Swapping residues in an antibody Fv against UPF0235 protein N825_01235

The target is UPF0235 protein N825_01235 from Rhodospirillales: MTPFKPAAGGITVAIRLTPKASRNAVGGIAAGLDAAGQPQAALKVMVTAVPEAGRANEALVKLLAKEWKVAKSSITLVAGATDRNKVLHVAGDTADLMARLNSPAPSPPIQNDPSGRSES

The starting Fv, with its heavy chain (HC) and light chain (LC) each numbered sequentially: VH: QITLKESGPTLVKPTQTLTLTCTFSGFSVSTDGVLASWIRQPPGKALEWLASIFNDDKKFNNPSLKSRLTVTKDTSKNQVVLTMTNMDPVDTATYYCARSLFGENATDAFDIWGQGTLVTVSS VL: DIQMTQSPSSLSTSVGDRVTITCRASQDILSLLAWYQQKPGKAPKLLIYAADKLESGVASRFSGSGSGTDFTFTISSLQPEDVATYFCQQYVKFNFTFGQGTKLEIK

However plausible they look, the structures and binding effects here are all computed, not measured.

The first mutant takes HC glycine 33 to tryptophan and LC phenylalanine 94 to asparagine. Modelled with the target, it seems a far weaker binder than its parent, the starting design. In the parent, HC Gly33 in CDR-H1 makes a backbone hydrogen bond with target Val78, and LC Phe94 in CDR-L3 rests on target Gly9. The mutant cannot be placed reliably, so crowding by the indole and loss of the phenyl ring are only possible causes.

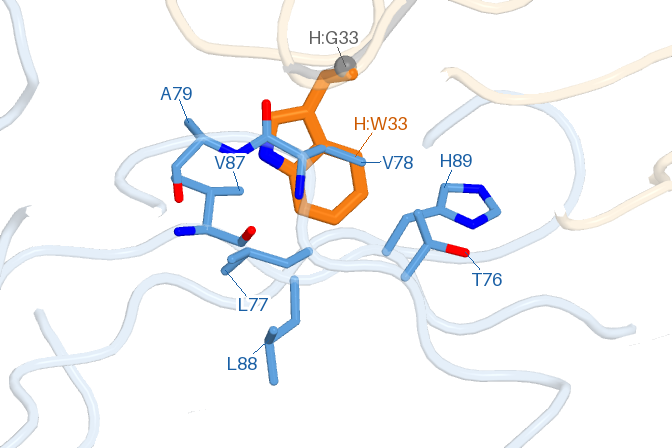
HC glycine 33 to tryptophan, overlaid on the parent's pose near target Val78 and His89, with the old side chain gray, the new one orange and target residues blue. Each close-up shows one of several predicted models, with close polar atoms joined by dashes; the text counts only contacts that most of the models share.

With HC glycine 33 to serine and LC asparagine 95 to serine, predicted affinity probably stays level with the parent. HC Ser33 keeps the backbone bond to target Val78, so a small side chain apparently fits, while LC position 95 has no lasting contact either way. LC Gln27 and Lys93 pick up target Asp93, and HC Lys58 loses its packing against target Ile75. Neither swap is kept.

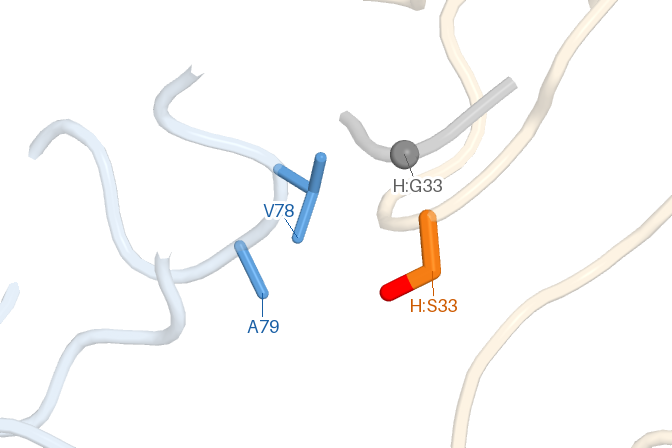
HC glycine 33 to serine, beside target Val78 and Ala79.

If you change HC asparagine 55 to isoleucine and HC aspartate 56 to serine, predicted binding goes down sharply. Both sit in CDR-H2, where the parent's Asn55 grazes target Thr76 and Leu77 and its Asp56 hydrogen bonds to target Thr76. No trustworthy complex emerges. This strand may prefer a polar neighbour to a branched hydrocarbon, but either swap could be responsible.

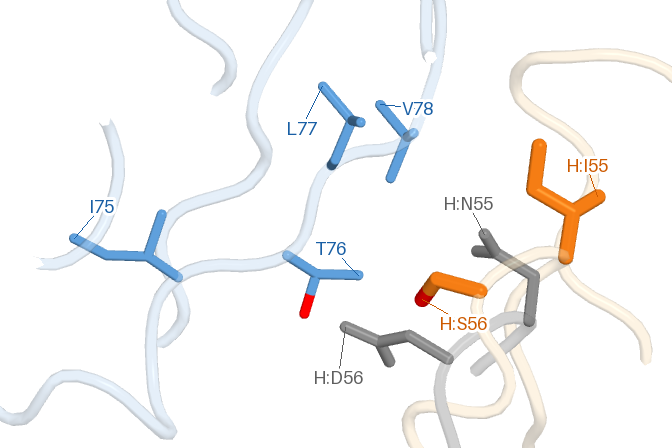
HC asparagine 55 to isoleucine and aspartate 56 to serine, along target Ile75 to Val78.

The mutant with LC tyrosine 91 to tryptophan and LC lysine 93 to serine models as a much weaker binder. In the parent's CDR-L3, Tyr91 lies against target Ala8 and shares a backbone hydrogen bond with target Gly9, while LC Lys93 only brushes the surface. A larger ring might disturb that close approach, though the mutant's position is too uncertain to tell.

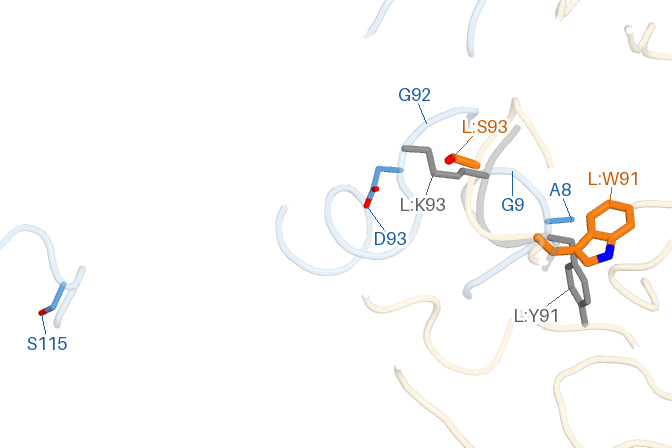
LC tyrosine 91 to tryptophan and lysine 93 to serine, near target Ala8, Gly9 and Asp93.

Combine HC aspartate 56 to isoleucine, HC lysine 58 to arginine and LC lysine 93 to asparagine, and computed affinity probably sinks far below the parent. This removes the carboxylate that bonds to target Thr76 and alters HC Lys58, which lies along target Ser73 and Ile75 and bonds to the latter's backbone. With no dependable structure, the three effects cannot be separated.

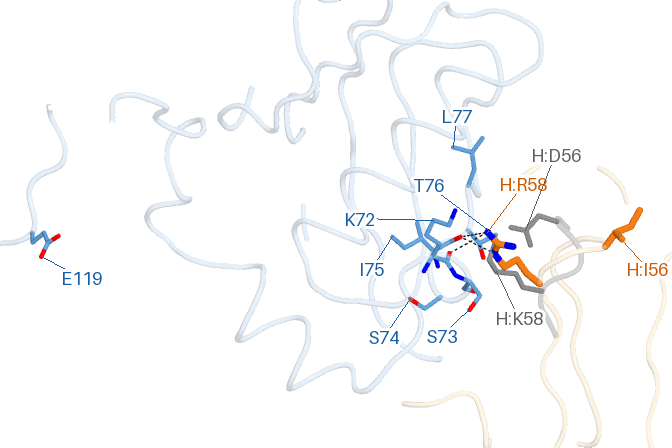
HC aspartate 56 to isoleucine and lysine 58 to arginine, by target Ser73, Ile75 and Thr76.

If you swap HC asparagine 55 to histidine and LC leucine 30 to methionine, predicted binding goes up. Where the asparagine hardly reached, HC His55 hydrogen bonds to the backbone of target Leu77 and leans on target Val78. An imidazole suits a strand because it offers both a polar nitrogen and a flat face. In CDR-L1, the longer, flexible LC Met30 keeps target Pro6 and Thr94 and adds Ala95. HC Asp56 loses its bond to target Thr76. Either swap may supply the gain, and this mutant becomes the parent.

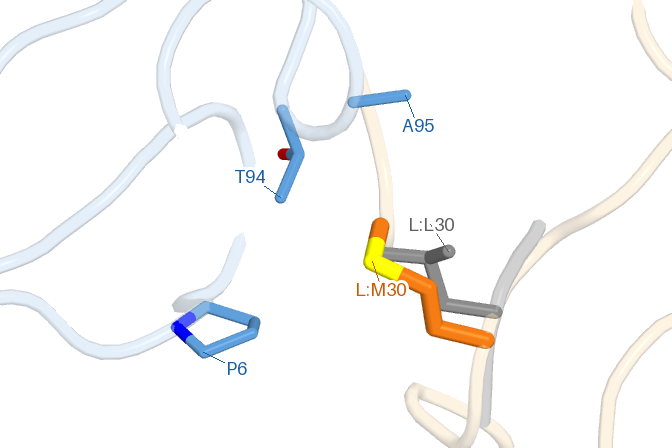
LC leucine 30 to methionine, with target Pro6, Thr94 and Ala95.

HC aspartate 56 to lysine with LC phenylalanine 94 to tryptophan gives a seemingly weaker binder in the modelled complex. LC Trp94 stays on target Gly9 and adds a hydrogen bond to its backbone, and HC Glu104 gains target Ala35. However, HC Lys56 finds no steady partner, and HC His55 loses its bond to target Leu77. The charge reversal may unsettle CDR-H2 by more than the new contacts repay.

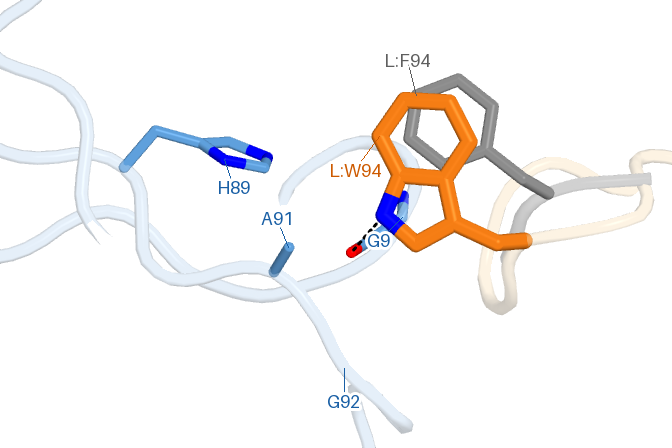
LC phenylalanine 94 to tryptophan, near target Gly9, His89 and Ala91.

For HC phenylalanine 54 to tryptophan plus LC leucine 32 to tyrosine, expected affinity falls well below the parent. HC Phe54 normally sits against target Thr76 and His89, and LC Leu32 against target Pro6 and Ala7. Both swaps enlarge side chains that are already in contact, so overfilling is a reasonable guess, but the mutant has no convincing pose to confirm it.

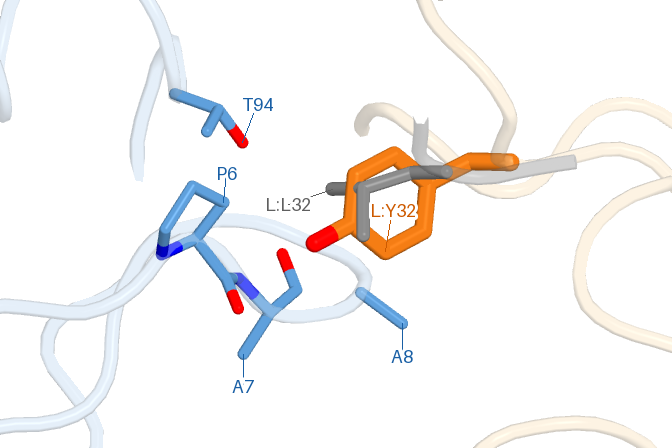
LC leucine 32 to tyrosine, beside target Pro6, Ala7 and Thr94.

If you take LC methionine 30 to tryptophan and LC valine 92 to threonine, predicted binding stays put. LC Trp30 keeps the methionine's contacts and extends to Met98 on the target helix. LC Thr92 retains a backbone bond to target Thr94, stops packing against it, and gains a backbone bond with target Gly10. Meanwhile HC Phe102 and Asp108 come off target Ala7, perhaps cancelling the gains. The parent is unchanged.

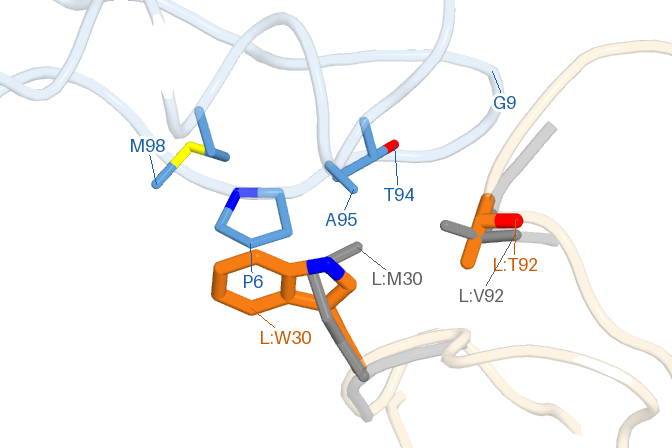
LC methionine 30 to tryptophan and valine 92 to threonine, with target Pro6, Gly9, Thr94 and Met98.

The mutant carrying HC lysine 58 to arginine and LC lysine 93 to glutamine appears weaker when modelled with the target. HC Arg58 keeps target Ser73 and Ile75, adds packing against Thr76, and hydrogen bonds to both Thr76 and the Ile75 backbone. LC Gln93, like the lysine, only skims the target. These contacts don't explain the drop, although removing a positive charge near target Asp93 could matter.

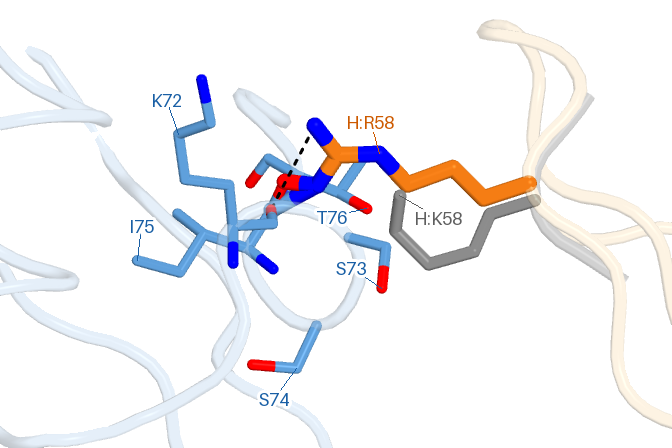
HC lysine 58 to arginine, along target Lys72 to Thr76.

With HC phenylalanine 54 to valine and HC glycine 103 to tyrosine, predicted affinity probably drops far below the parent. Valine is likely too short to replace the ring against target Thr76 and His89. HC Gly103 in CDR-H3 just meets target Val78 and Val87, where a tyrosine may lack room. Both ideas are inferences, since the mutant's binding mode is unresolved.

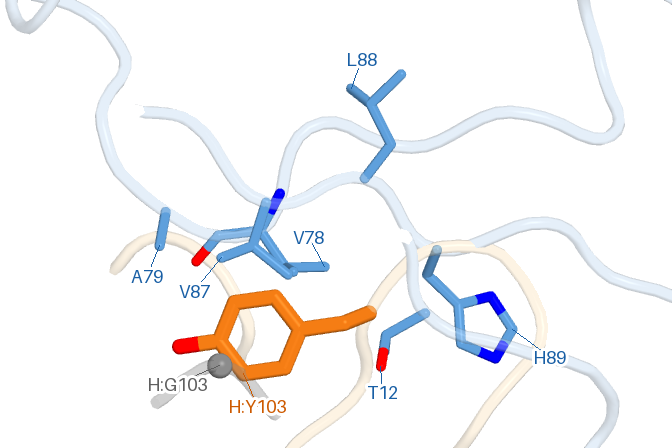
HC glycine 103 to tyrosine, overlaid on the parent's pose near target Val78, Val87 and His89.

If you change HC aspartate 56 to tyrosine and HC asparagine 105 to glutamate, computed binding goes down a long way. In the parent, HC Asp56 only grazes target Thr76, and HC Asn105 does the same to target Asp34 and Ala36. Such light contacts hardly explain the loss, and no reliable complex is found. One suspect is repulsion between the new glutamate and target Asp34.

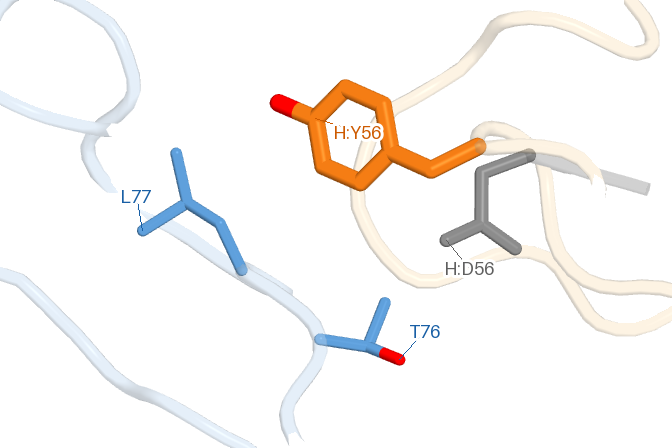
HC aspartate 56 to tyrosine, beside target Thr76 and Leu77.

HC lysine 58 to glutamine together with LC methionine 30 to glutamine makes a seemingly much weaker binder in the model. The parent's lysine lies along target Ser73 and Ile75, and its methionine covers target Pro6, Thr94 and Ala95. The mutant has no well-defined placement. An amide plausibly suits that second, largely nonpolar patch less well than leucine, methionine or tryptophan, but losing the lysine may count too.

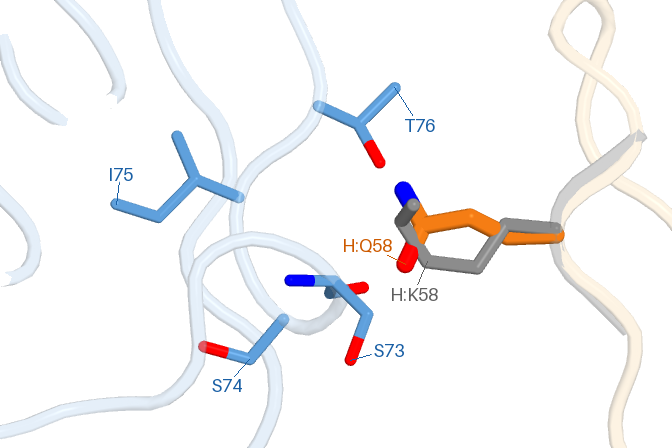
HC lysine 58 to glutamine, overlaid on the parent's pose by target Ser73 to Thr76.

Take HC phenylalanine 60 to tyrosine, HC serine 100 to alanine and LC valine 92 to glycine, and predicted affinity probably rises above the parent. HC Tyr60 rests on target Ala91 as the phenylalanine did, and HC position 100 has no steady contact before or after. LC Gly92 gives up side-chain packing against target Thr94 but adds a backbone-to-backbone hydrogen bond with it. CDR-L1 also engages further, with LC Gln27 bonding to target Asp93, LC Asp28 meeting target Ala95 and LC Met30 reaching target Met98. Removing the valine may let the LC settle closer, though no mutant isolates that swap. All three pass into the new parent.

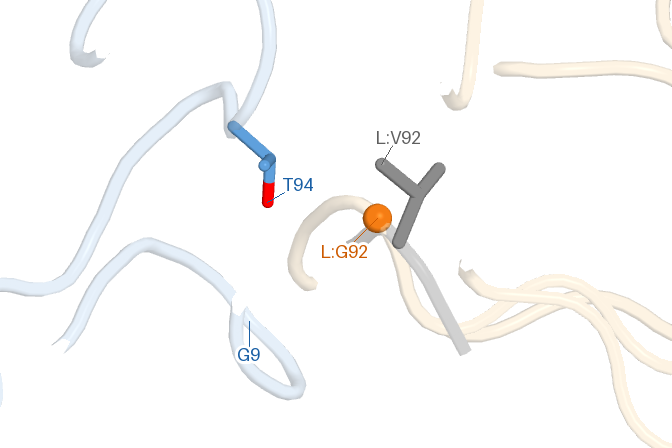
LC valine 92 to glycine, with target Gly9 and Thr94.

If you swap HC aspartate 56 to asparagine, HC phenylalanine 102 to tyrosine and LC tyrosine 91 to isoleucine, expected binding goes down. HC Asn56 remains marginal, HC Tyr102 keeps target Ala7, Ala8, Val78 and His89 while adding a bond to the Ala8 backbone, and LC Ile91 preserves the tyrosine's contacts. Elsewhere, HC Lys58 trades packing against target Ile75 for a bond to the Ser73 backbone, HC Glu104 gains target Ala35, and HC Asp108 stops packing against target Ala8. These mixed changes offer no clear cause.

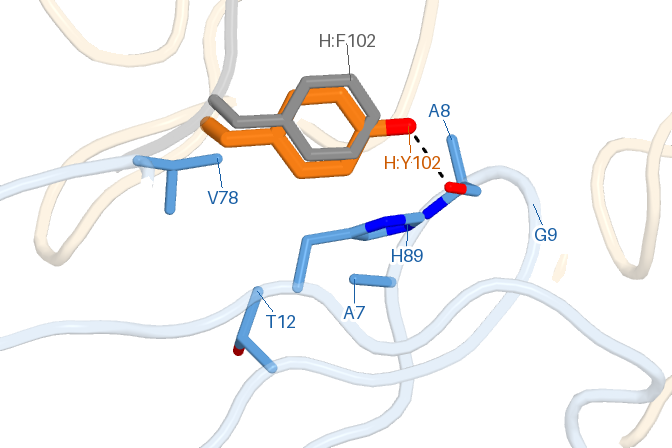
HC phenylalanine 102 to tyrosine, among target Ala7, Ala8, Val78 and His89.

The mutant with HC alanine 106 to lysine and LC serine 31 to glutamate, modelled in complex, is seemingly a stronger binder. Neither old residue holds a steady contact, nor does HC Lys106 in CDR-H3. LC Glu31 in CDR-L1 now lies against target Pro6, presumably because its longer side chain can reach the ring. An indirect contribution from the lysine is also possible, and both swaps are kept.

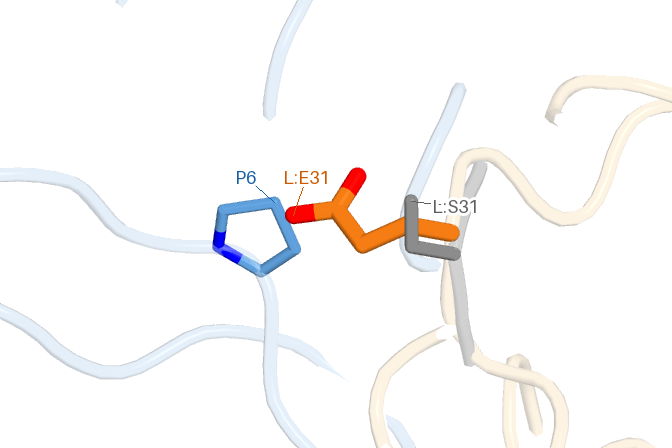
LC serine 31 to glutamate, beside target Pro6.

That mutant is the best design overall, with a confidently modelled interface and predicted binding far better than the start. It carries HC His55, Tyr60, Ala100 and Lys106, and LC Met30, Glu31 and Gly92: VH: QITLKESGPTLVKPTQTLTLTCTFSGFSVSTDGVLASWIRQPPGKALEWLASIFHDDKKYNNPSLKSRLTVTKDTSKNQVVLTMTNMDPVDTATYYCARALFGENKTDAFDIWGQGTLVTVSS VL: DIQMTQSPSSLSTSVGDRVTITCRASQDIMELLAWYQQKPGKAPKLLIYAADKLESGVASRFSGSGSGTDFTFTISSLQPEDVATYFCQQYGKFNFTFGQGTKLEIK

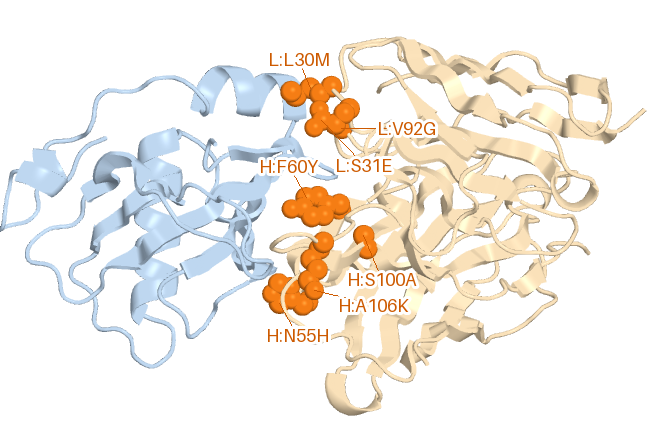
The whole final complex, with the target pale blue, the binder pale orange and side chains that differ from the start as orange spheres.

Along the target strands bearing Ile75 to Val78 and His89, the predictions favor backbone hydrogen bonds flanked by medium-sized rings. That means glycine or serine at HC 33, phenylalanine at HC 54 and 102, histidine at HC 55 and lysine at HC 58. Around target Ala8 and Gly9, they favor keeping HC Asp108 and the aromatic LC Tyr91, Phe94 and Phe96. At target Pro6 and the helix bearing Thr94 to Met98, they favor hydrophobic residues at LC 30 and 32, glutamate's reach at LC 31 and glycine at LC 92. Beside these, LC Lys93 forms a salt bridge with target Asp93 in the final model.

The predictions argue against large rings at HC 33 and 103, enlarging aromatics already in contact, a polar residue at LC 30 and an acid near target Asp34. Every mutant that replaces HC Asp56, HC Lys58 or LC Lys93 also fares worse, sometimes despite extra hydrogen bonds. Since all the swaps come in groups, each single-position preference remains an inference.